Interviewer: What is the target?

Designer: It is protein S100 from the fish group Clupeocephala.

Interviewer: And its site?

Designer: A mostly helical surface with both nonpolar and charged side chains, faced by a helical minibinder of 86 residues. All structures and binding changes here are computed predictions, not measurements.

Interviewer: The target sequence is: MSDVQQAMALLISAFDRYSSKEGDAHTLNKAELKELLENEFGELLGKANDKAALDRIFKDLDTNKDNSVDFHEFVTLVCCLTQMCHEYFIGKK

The starting binder is: SALALIALLFFQIVMRAPDDAEEIRRAGDEIVRDLEEAGDHEGARLVREARDRVLSLLAQGASRRELMRALAEHFRKAREHDRANQ

The two are predicted to dock like this:
Amino acid sequence: MSDVQQAMALLISAFDRYSSKEGDAHTLNKAELKELLENEFGELLGKANDKAALDRIFKDLDTNKDNSVDFHEFVTLVCCLTQMCHEYFIGKK
Amino acid sequence: SALALIALLFFQIVMRAPDDAEEIRRAGDEIVRDLEEAGDHEGARLVREARDRVLSLLAQGASRRELMRALAEHFRKAREHDRANQ
């Protein structure tokens, strides 16, 4: 399995681990998103203790306004994070 | 502090509408208001500065890539770890 394919499999697995905890097993509620960000992106994002920012991220990701984040919207978030890392860490550490 | 989370929030705004100065100003103002109301005055300041920087670059004709790079630089400089020896 290539590195890119492994990264894709890890993203799918991570999403499923958080989305299957409560409610709909295929989407993230706000609490699951918060936990995912803290556990999986904590080294990058630091502590996710700014509730106003987290609420707004969740609202902006929930494009179909069903009060949940599906896998497509999660991948969009990962895309933003990856671009941020590419511009921020690789070029400027 | 939660500066990287705030950076992510603003990155999403600019990625969604990279050449829409009115949307960037509106969304930036809303984020600043929300952060100030929640007591995160440092985060609000950083968003205000990012908004003004992006709007200035747009007025100069900056590309989407130039905007994203400037945002990354802005929030990287704000990160406490990089400024520990100041």
């Amino acid at each position: 399995m290539s590195d890119v394919q492994q990264a894709m499999a890890l993203l799918i697995s991570a999403f499923d681990r958080y989305s299957s905890k409560e409610g709909d097993a295929h989407t993230l509620n706000k609490a699951e998103l918060k936990e995912l960000l803290e556990n999986e992106f904590g080294e990058l994002l630091g502590k996710a203790n700014d509730k106003a920012a987290l609420d707004r991220i969740f609202k902006d990701l929930d494009t179909n306004k069903d009060n949940s984040v599906d896998f497509h919207e999660f991948v969009t978030l990962v895309c933003c994070l990856t671009q941020m890392c590419h511009e921020y860490f690789i070029g400027k550490k | 502090s939660a500066l990287a989370l705030i950076a992510l929030l603003f990155f999403q705004i600019v990625m969604r509408a990279p050449d829409d100065a009115e949307e960037i100003r509106r969304a930036g103002d809303e984020i600043v208001r929300d952060l100030e109301e929640a007591g995160d005055h440092e985060g609000a300041r950083l968003v205000r500065e990012a908004r003004d920087r992006v709007l200035s670059l747009l007025a100069q004709g900056a590309s989407r890539r130039e905007l994203m790079r400037a945002l990354a630089e802005h929030f990287r400089k704000a990160r406490e770890h990089d400024r520990a020896n100041q």

Each variant is compared with the incumbent, the best design so far. Binder Met15 rests against the target's Cys80 and Gln83. Is M15Y expected to increase affinity?

Designer: No; no change is expected. The tyrosine touches target Cys79 and Cys80, apparently trading one contact for another. The start remains the incumbent.

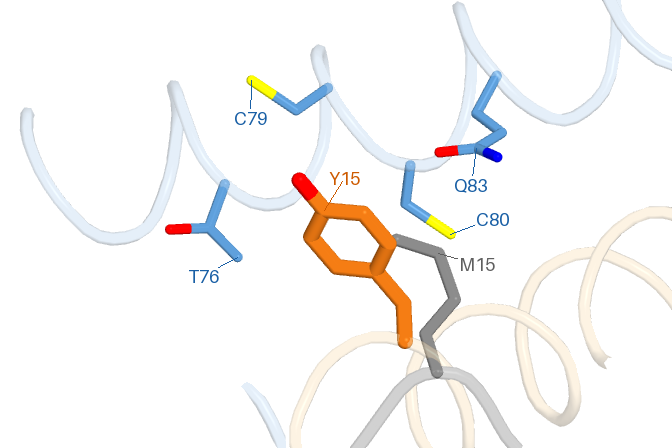
M15Y is shown with the old side chain gray, the new one orange, and target Thr76, Cys79, Cys80 and Gln83 blue. Dashes in these pictures mark polar contacts in a single prediction; the text goes by what most predictions agree on, which may be fewer bonds.

Interviewer: Gln12, in the binder's first helix, touches target Cys80. Does Q12H hurt or help binding?

Designer: It is predicted to help greatly, and this variant becomes the incumbent. Histidine keeps Cys80, reaches target Leu61 and Thr76, and hydrogen-bonds to Thr76. Its ring offers a flat face and polar nitrogens, which probably suits a patch mixing nonpolar groups with a hydroxyl. Elsewhere, binder Arg65 gains a salt bridge to target Glu87, and binder Phe75 meets target Leu45.

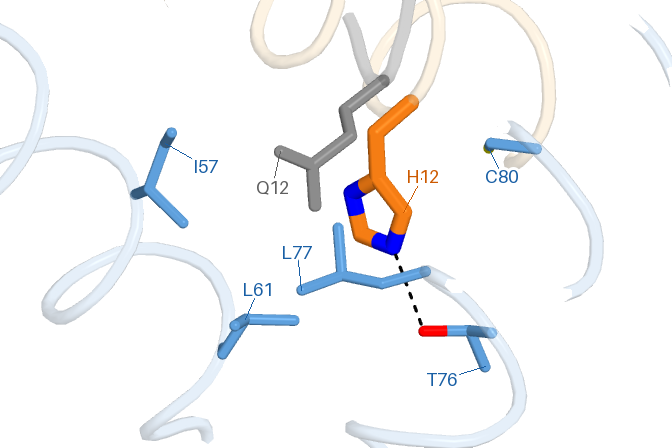
Q12H is shown with target Ile57, Leu61, Thr76, Leu77 and Cys80.

Interviewer: Ile6, in the same helix, lies against target Ala53. Would I6Y help or hurt the interaction?

Designer: Help, by the prediction, so it is carried forward. Tyrosine still covers Ala53 and adds a hydrogen bond to its backbone. Alanine's small side chain may leave room for a broad ring. Binder Arg79 also gains a hydrogen bond to the backbone of target Leu44, so the benefit may not be wholly local.

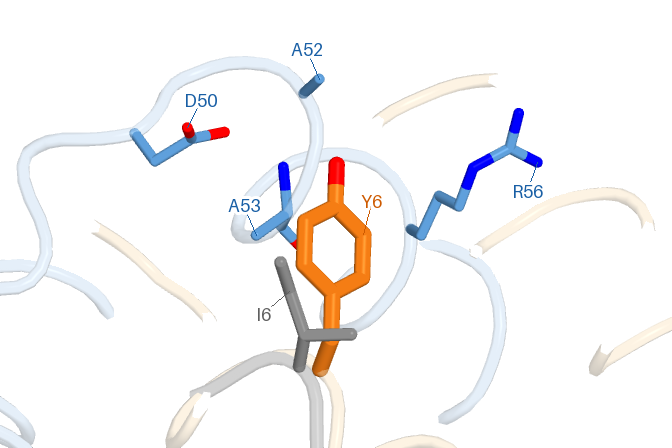
I6Y is shown with target Asp50, Ala52, Ala53 and Arg56.

Interviewer: Ala2, in the binder's opening loop, touches target Asp50, while Phe11 in the first helix contacts target Cys80 and Met84. Is binding preserved in the A2S+F11G variant?

Designer: Preserved and improved, as modelled, and both mutations join the incumbent. Ser2 hydrogen-bonds to Asp50 through its own backbone, while Gly11 only grazes Cys80. Removing the bulky ring might let the helix settle differently, since binder Leu5 now reaches target Leu54 and binder Ile13 reaches target Asp60. Neither mutation can be credited alone.

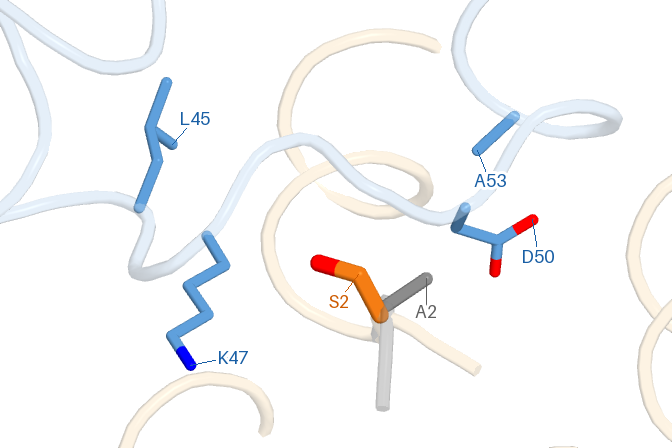
A2S is shown with target Leu45, Lys47, Asp50 and Ala53.

Interviewer: Glu30, in the binder's second helix, forms a salt bridge with target Arg56, and Arg76 in its fourth helix leans on target Tyr88. What does E30Y+R76A do to affinity?

Designer: Nothing meaningful; predicted affinity holds steady, and the incumbent stays. Tyr30 lies against Arg56, and Ala76 still touches Tyr88. The lost salt bridge may matter little because binder Asp34 also pairs with Arg56.

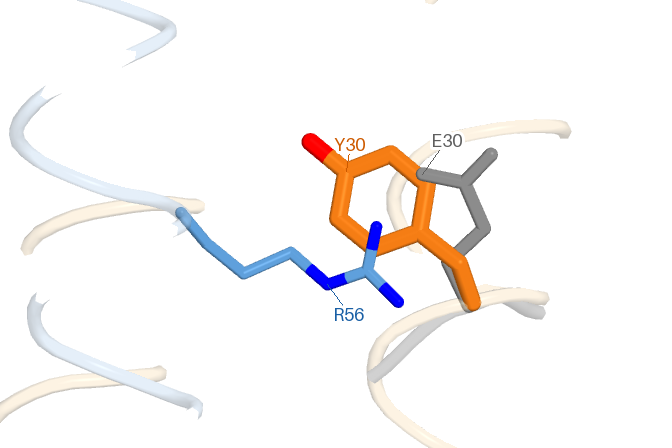
E30Y is shown with target Arg56.

Interviewer: Leu9, in the binder's first helix, contacts target Arg56, Ile57 and Asp60, while Leu71 in the fourth just brushes target Met84. Is L9F+L71I expected to increase affinity?

Designer: No; it is expected to stay about level, so neither is kept. Phe9 has the same partners as the leucine, and Ile71 makes fuller contact with Met84. Exchanging these nonpolar shapes seems to bring no net advantage.

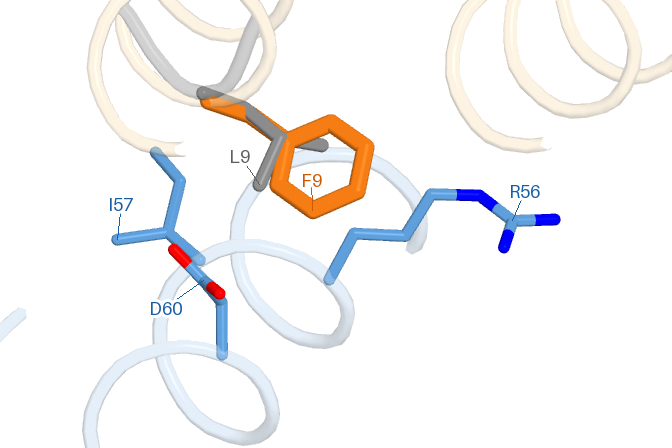
L9F is shown with target Arg56, Ile57 and Asp60.

Interviewer: Arg16, in the binder's first helix, makes a salt bridge with target Asp60. Say whether R16E hurts or helps binding.

Designer: Neither, in the prediction, and Arg16 stays. Glutamate loses the bridge and touches target Thr76 instead. Tolerance of a reversed charge suggests that this pair contributes little, as is common when water competes for charged groups.

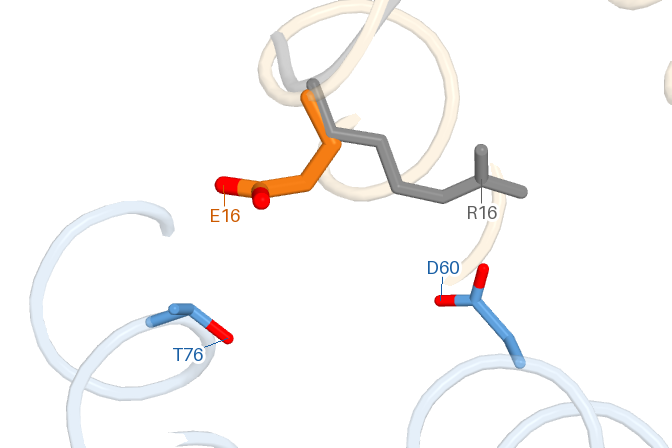
R16E is shown with target Asp60 and Thr76.

Interviewer: Arg69, in the binder's fourth helix, scarcely reaches target Glu87. Would R69K help or hurt the interaction?

Designer: Neither, really, as computed, so the incumbent stands. Lysine keeps both the positive charge and the glancing contact, which fits a position on the fringe of the interface.

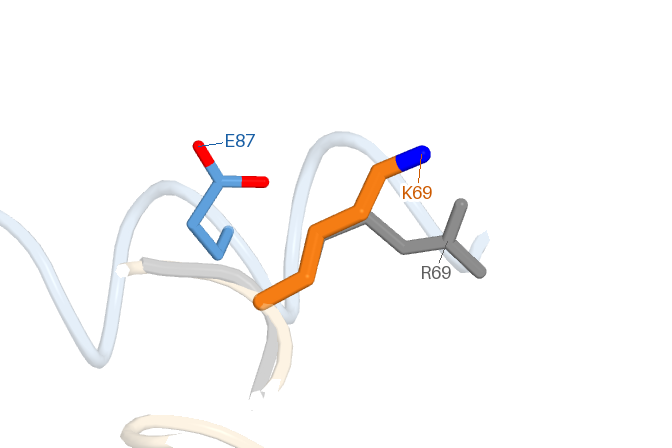
R69K is shown with target Glu87.

Interviewer: Binder Met15 contacts target Cys80 and Gln83. Arg79, in the binder's fourth helix, touches target Leu44 and hydrogen-bonds to the backbone of Glu43 and Leu44. Is binding preserved in the M15S+R79N variant?

Designer: No, predicted binding is sharply reduced, and the pair is dropped. Ser15 hardly reaches Gln83, Asn79 has no stable target contact, and binder Phe75 loses target Leu45. Both replacements are probably too short to span the gap, though their shares of the loss cannot be separated.

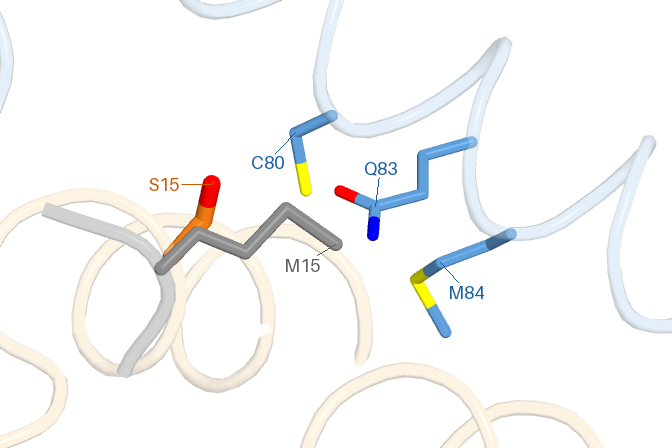
M15S is shown with target Cys80, Gln83 and Met84.

Interviewer: Binder Tyr6 covers target Ala53, and Ala72 in the binder's fourth helix sits against target Met84 and Glu87. What does Y6I+A72M do to affinity?

Designer: It lowers predicted affinity a great deal, so the incumbent stays. Ile6 still touches Ala53, Met72 keeps Glu87 but loses Met84, and binder His12 loses target Leu61. Y6I undoes an earlier gain, and methionine may be too large for position 72, so both could contribute.

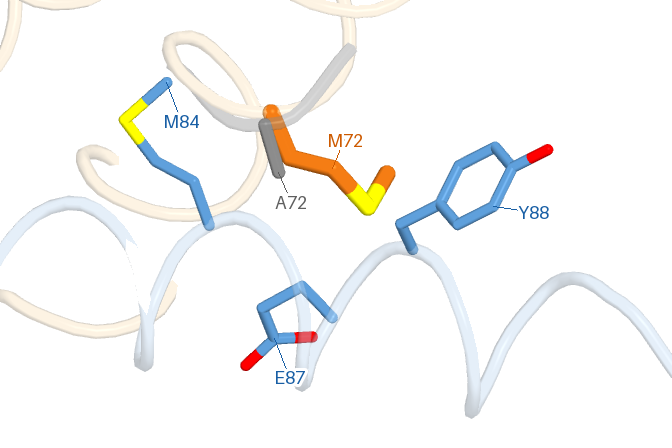
A72M is shown with target Met84, Glu87 and Tyr88.

Interviewer: Arg65, in the binder's fourth helix, lies along target Glu87 and Ile90, with a salt bridge to Glu87. Is R65Q expected to increase affinity?

Designer: No; no real change is expected, and Arg65 remains. Glutamine retains only a faint contact with Glu87, so this bridge also appears dispensable.

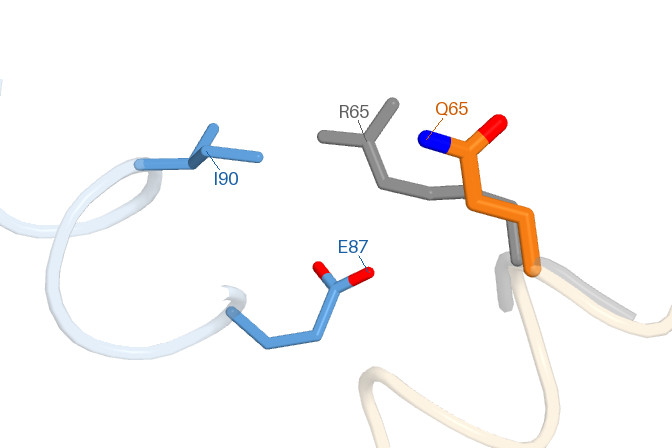
R65Q is shown with target Glu87 and Ile90.

Interviewer: Back to binder Leu9, against target Arg56, Ile57 and Asp60. Does L9T hurt or help binding?

Designer: Neither is predicted, and leucine stays. Threonine keeps Arg56 and Ile57 but not Asp60. Nearby, binder Tyr6 picks up target Ala52 and Arg56, and binder Leu8 picks up Ile57, perhaps compensating for the smaller side chain.

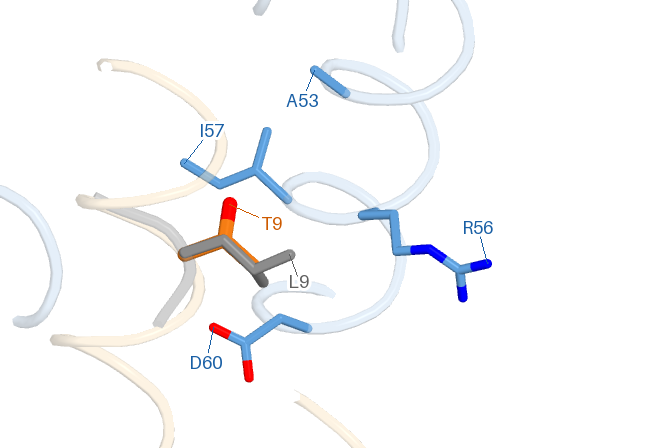
L9T is shown with target Ala53, Arg56, Ile57 and Asp60.

Interviewer: Binder Glu30 pairs with target Arg56. Would E30D help or hurt the interaction?

Designer: Neither, as modelled, so it is not adopted. The shorter aspartate still forms the salt bridge and sits against Arg56. With tyrosine also tolerated in a paired variant, this position seems undemanding.

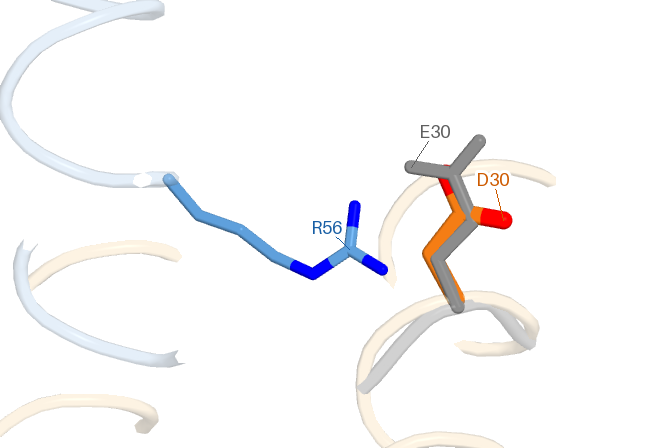
E30D is shown with target Arg56.

Interviewer: Binder Arg76 rests on target Tyr88. Is binding preserved in the R76K variant?

Designer: Yes, predicted binding is essentially preserved, and the incumbent is unchanged. Lysine touches Tyr88, as arginine and alanine do, so the contact probably needs no particular end group.

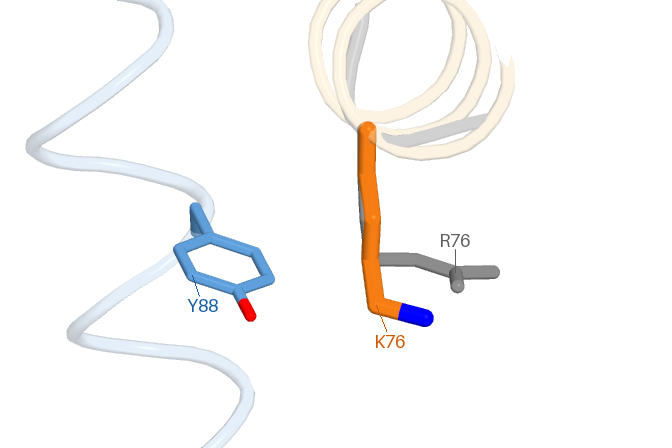
R76K is shown with target Tyr88.

Interviewer: Consider binder Met15 again, beside target Cys80 and Gln83. What does M15Q do to affinity?

Designer: Computed affinity holds steady, and methionine stays. Glutamine touches Cys80 and hydrogen-bonds to its backbone and to Gln83, while binder Arg65 loses its bridge to target Glu87. The new bonds may only repay the cost of taking an amide out of water.

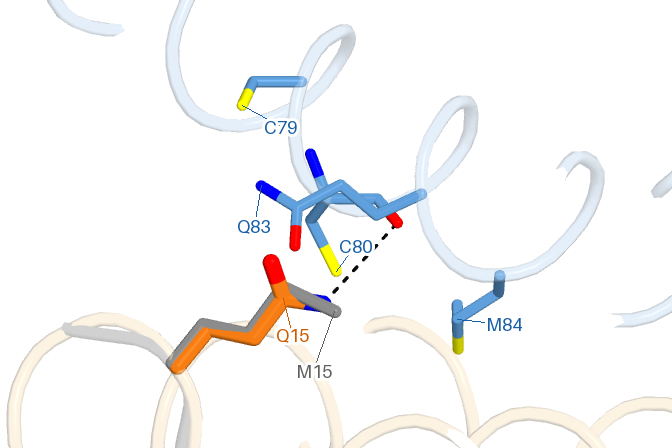
M15Q is shown with target Cys79, Cys80, Gln83 and Met84.

Interviewer: Binder Ala72 adjoins target Met84 and Glu87. Is A72Y expected to increase affinity?

Designer: No; a decrease is expected, so alanine stays. Tyrosine contacts Met84 and target Tyr88 but loses Glu87, and binder Arg76 loses Tyr88. The ring may disturb a close approach between helices, consistent with the loss in the variant containing Met72.

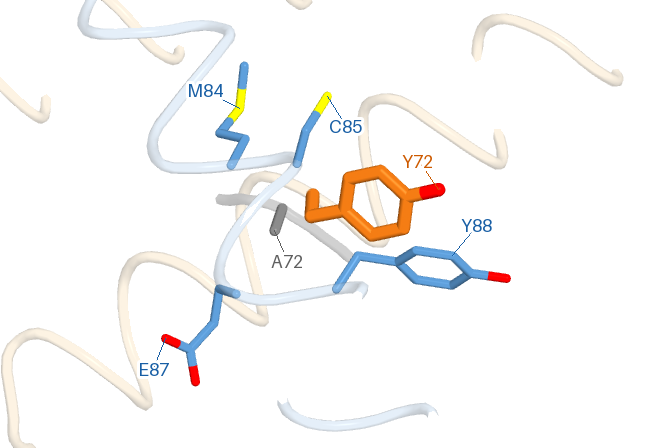
A72Y is shown with target Met84, Cys85, Glu87 and Tyr88.

Interviewer: Which design ranks best overall?

Designer: The one carrying A2S+I6Y+F11G+Q12H, which ranks far above the start and has a confidently predicted interface. Its sequence is: SSLALYALLFGHIVMRAPDDAEEIRRAGDEIVRDLEEAGDHEGARLVREARDRVLSLLAQGASRRELMRALAEHFRKAREHDRANQ

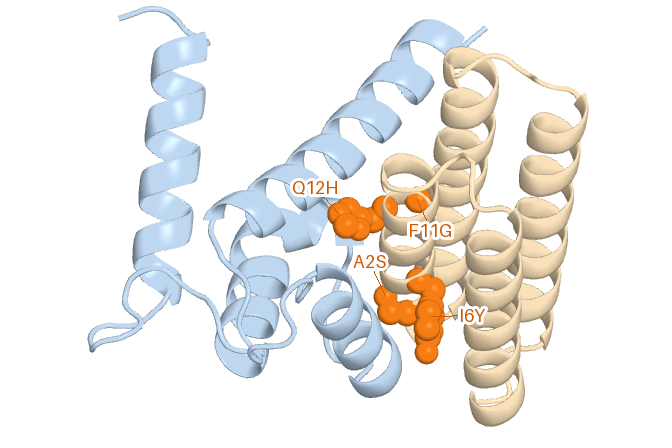
The whole final complex is shown with the target pale blue, the binder pale orange, and side chains that differ from the start as orange spheres.

Interviewer: What does this target want from a binder?

Designer: The predictions favor an interface built on the binder's first and fourth helices. Binder Leu5, Leu8 and Phe75 cover a nonpolar surface that includes target Leu45, Ile57, Leu77, Leu81 and Met84, although no variant tests those binder positions. The clearest preferences are histidine at binder position 12, combining close contact with hydrogen bonds to target Thr76 and Asp60 in the final design, and tyrosine at 6, over target Ala53. Binder Ser2 and Gly11 are favored as a pair.

Binder position 15 accepts methionine, tyrosine or glutamine, all long enough to reach target Cys80, and position 9 accepts several sizes. The salt bridges from binder positions 16, 30 and 65 each appear optional. The predictions favor keeping position 72 small, and avoiding the joint shortening of Met15 and Arg79, whose long side chains reach the target's Cys80 patch and its backbone at Glu43 and Leu44.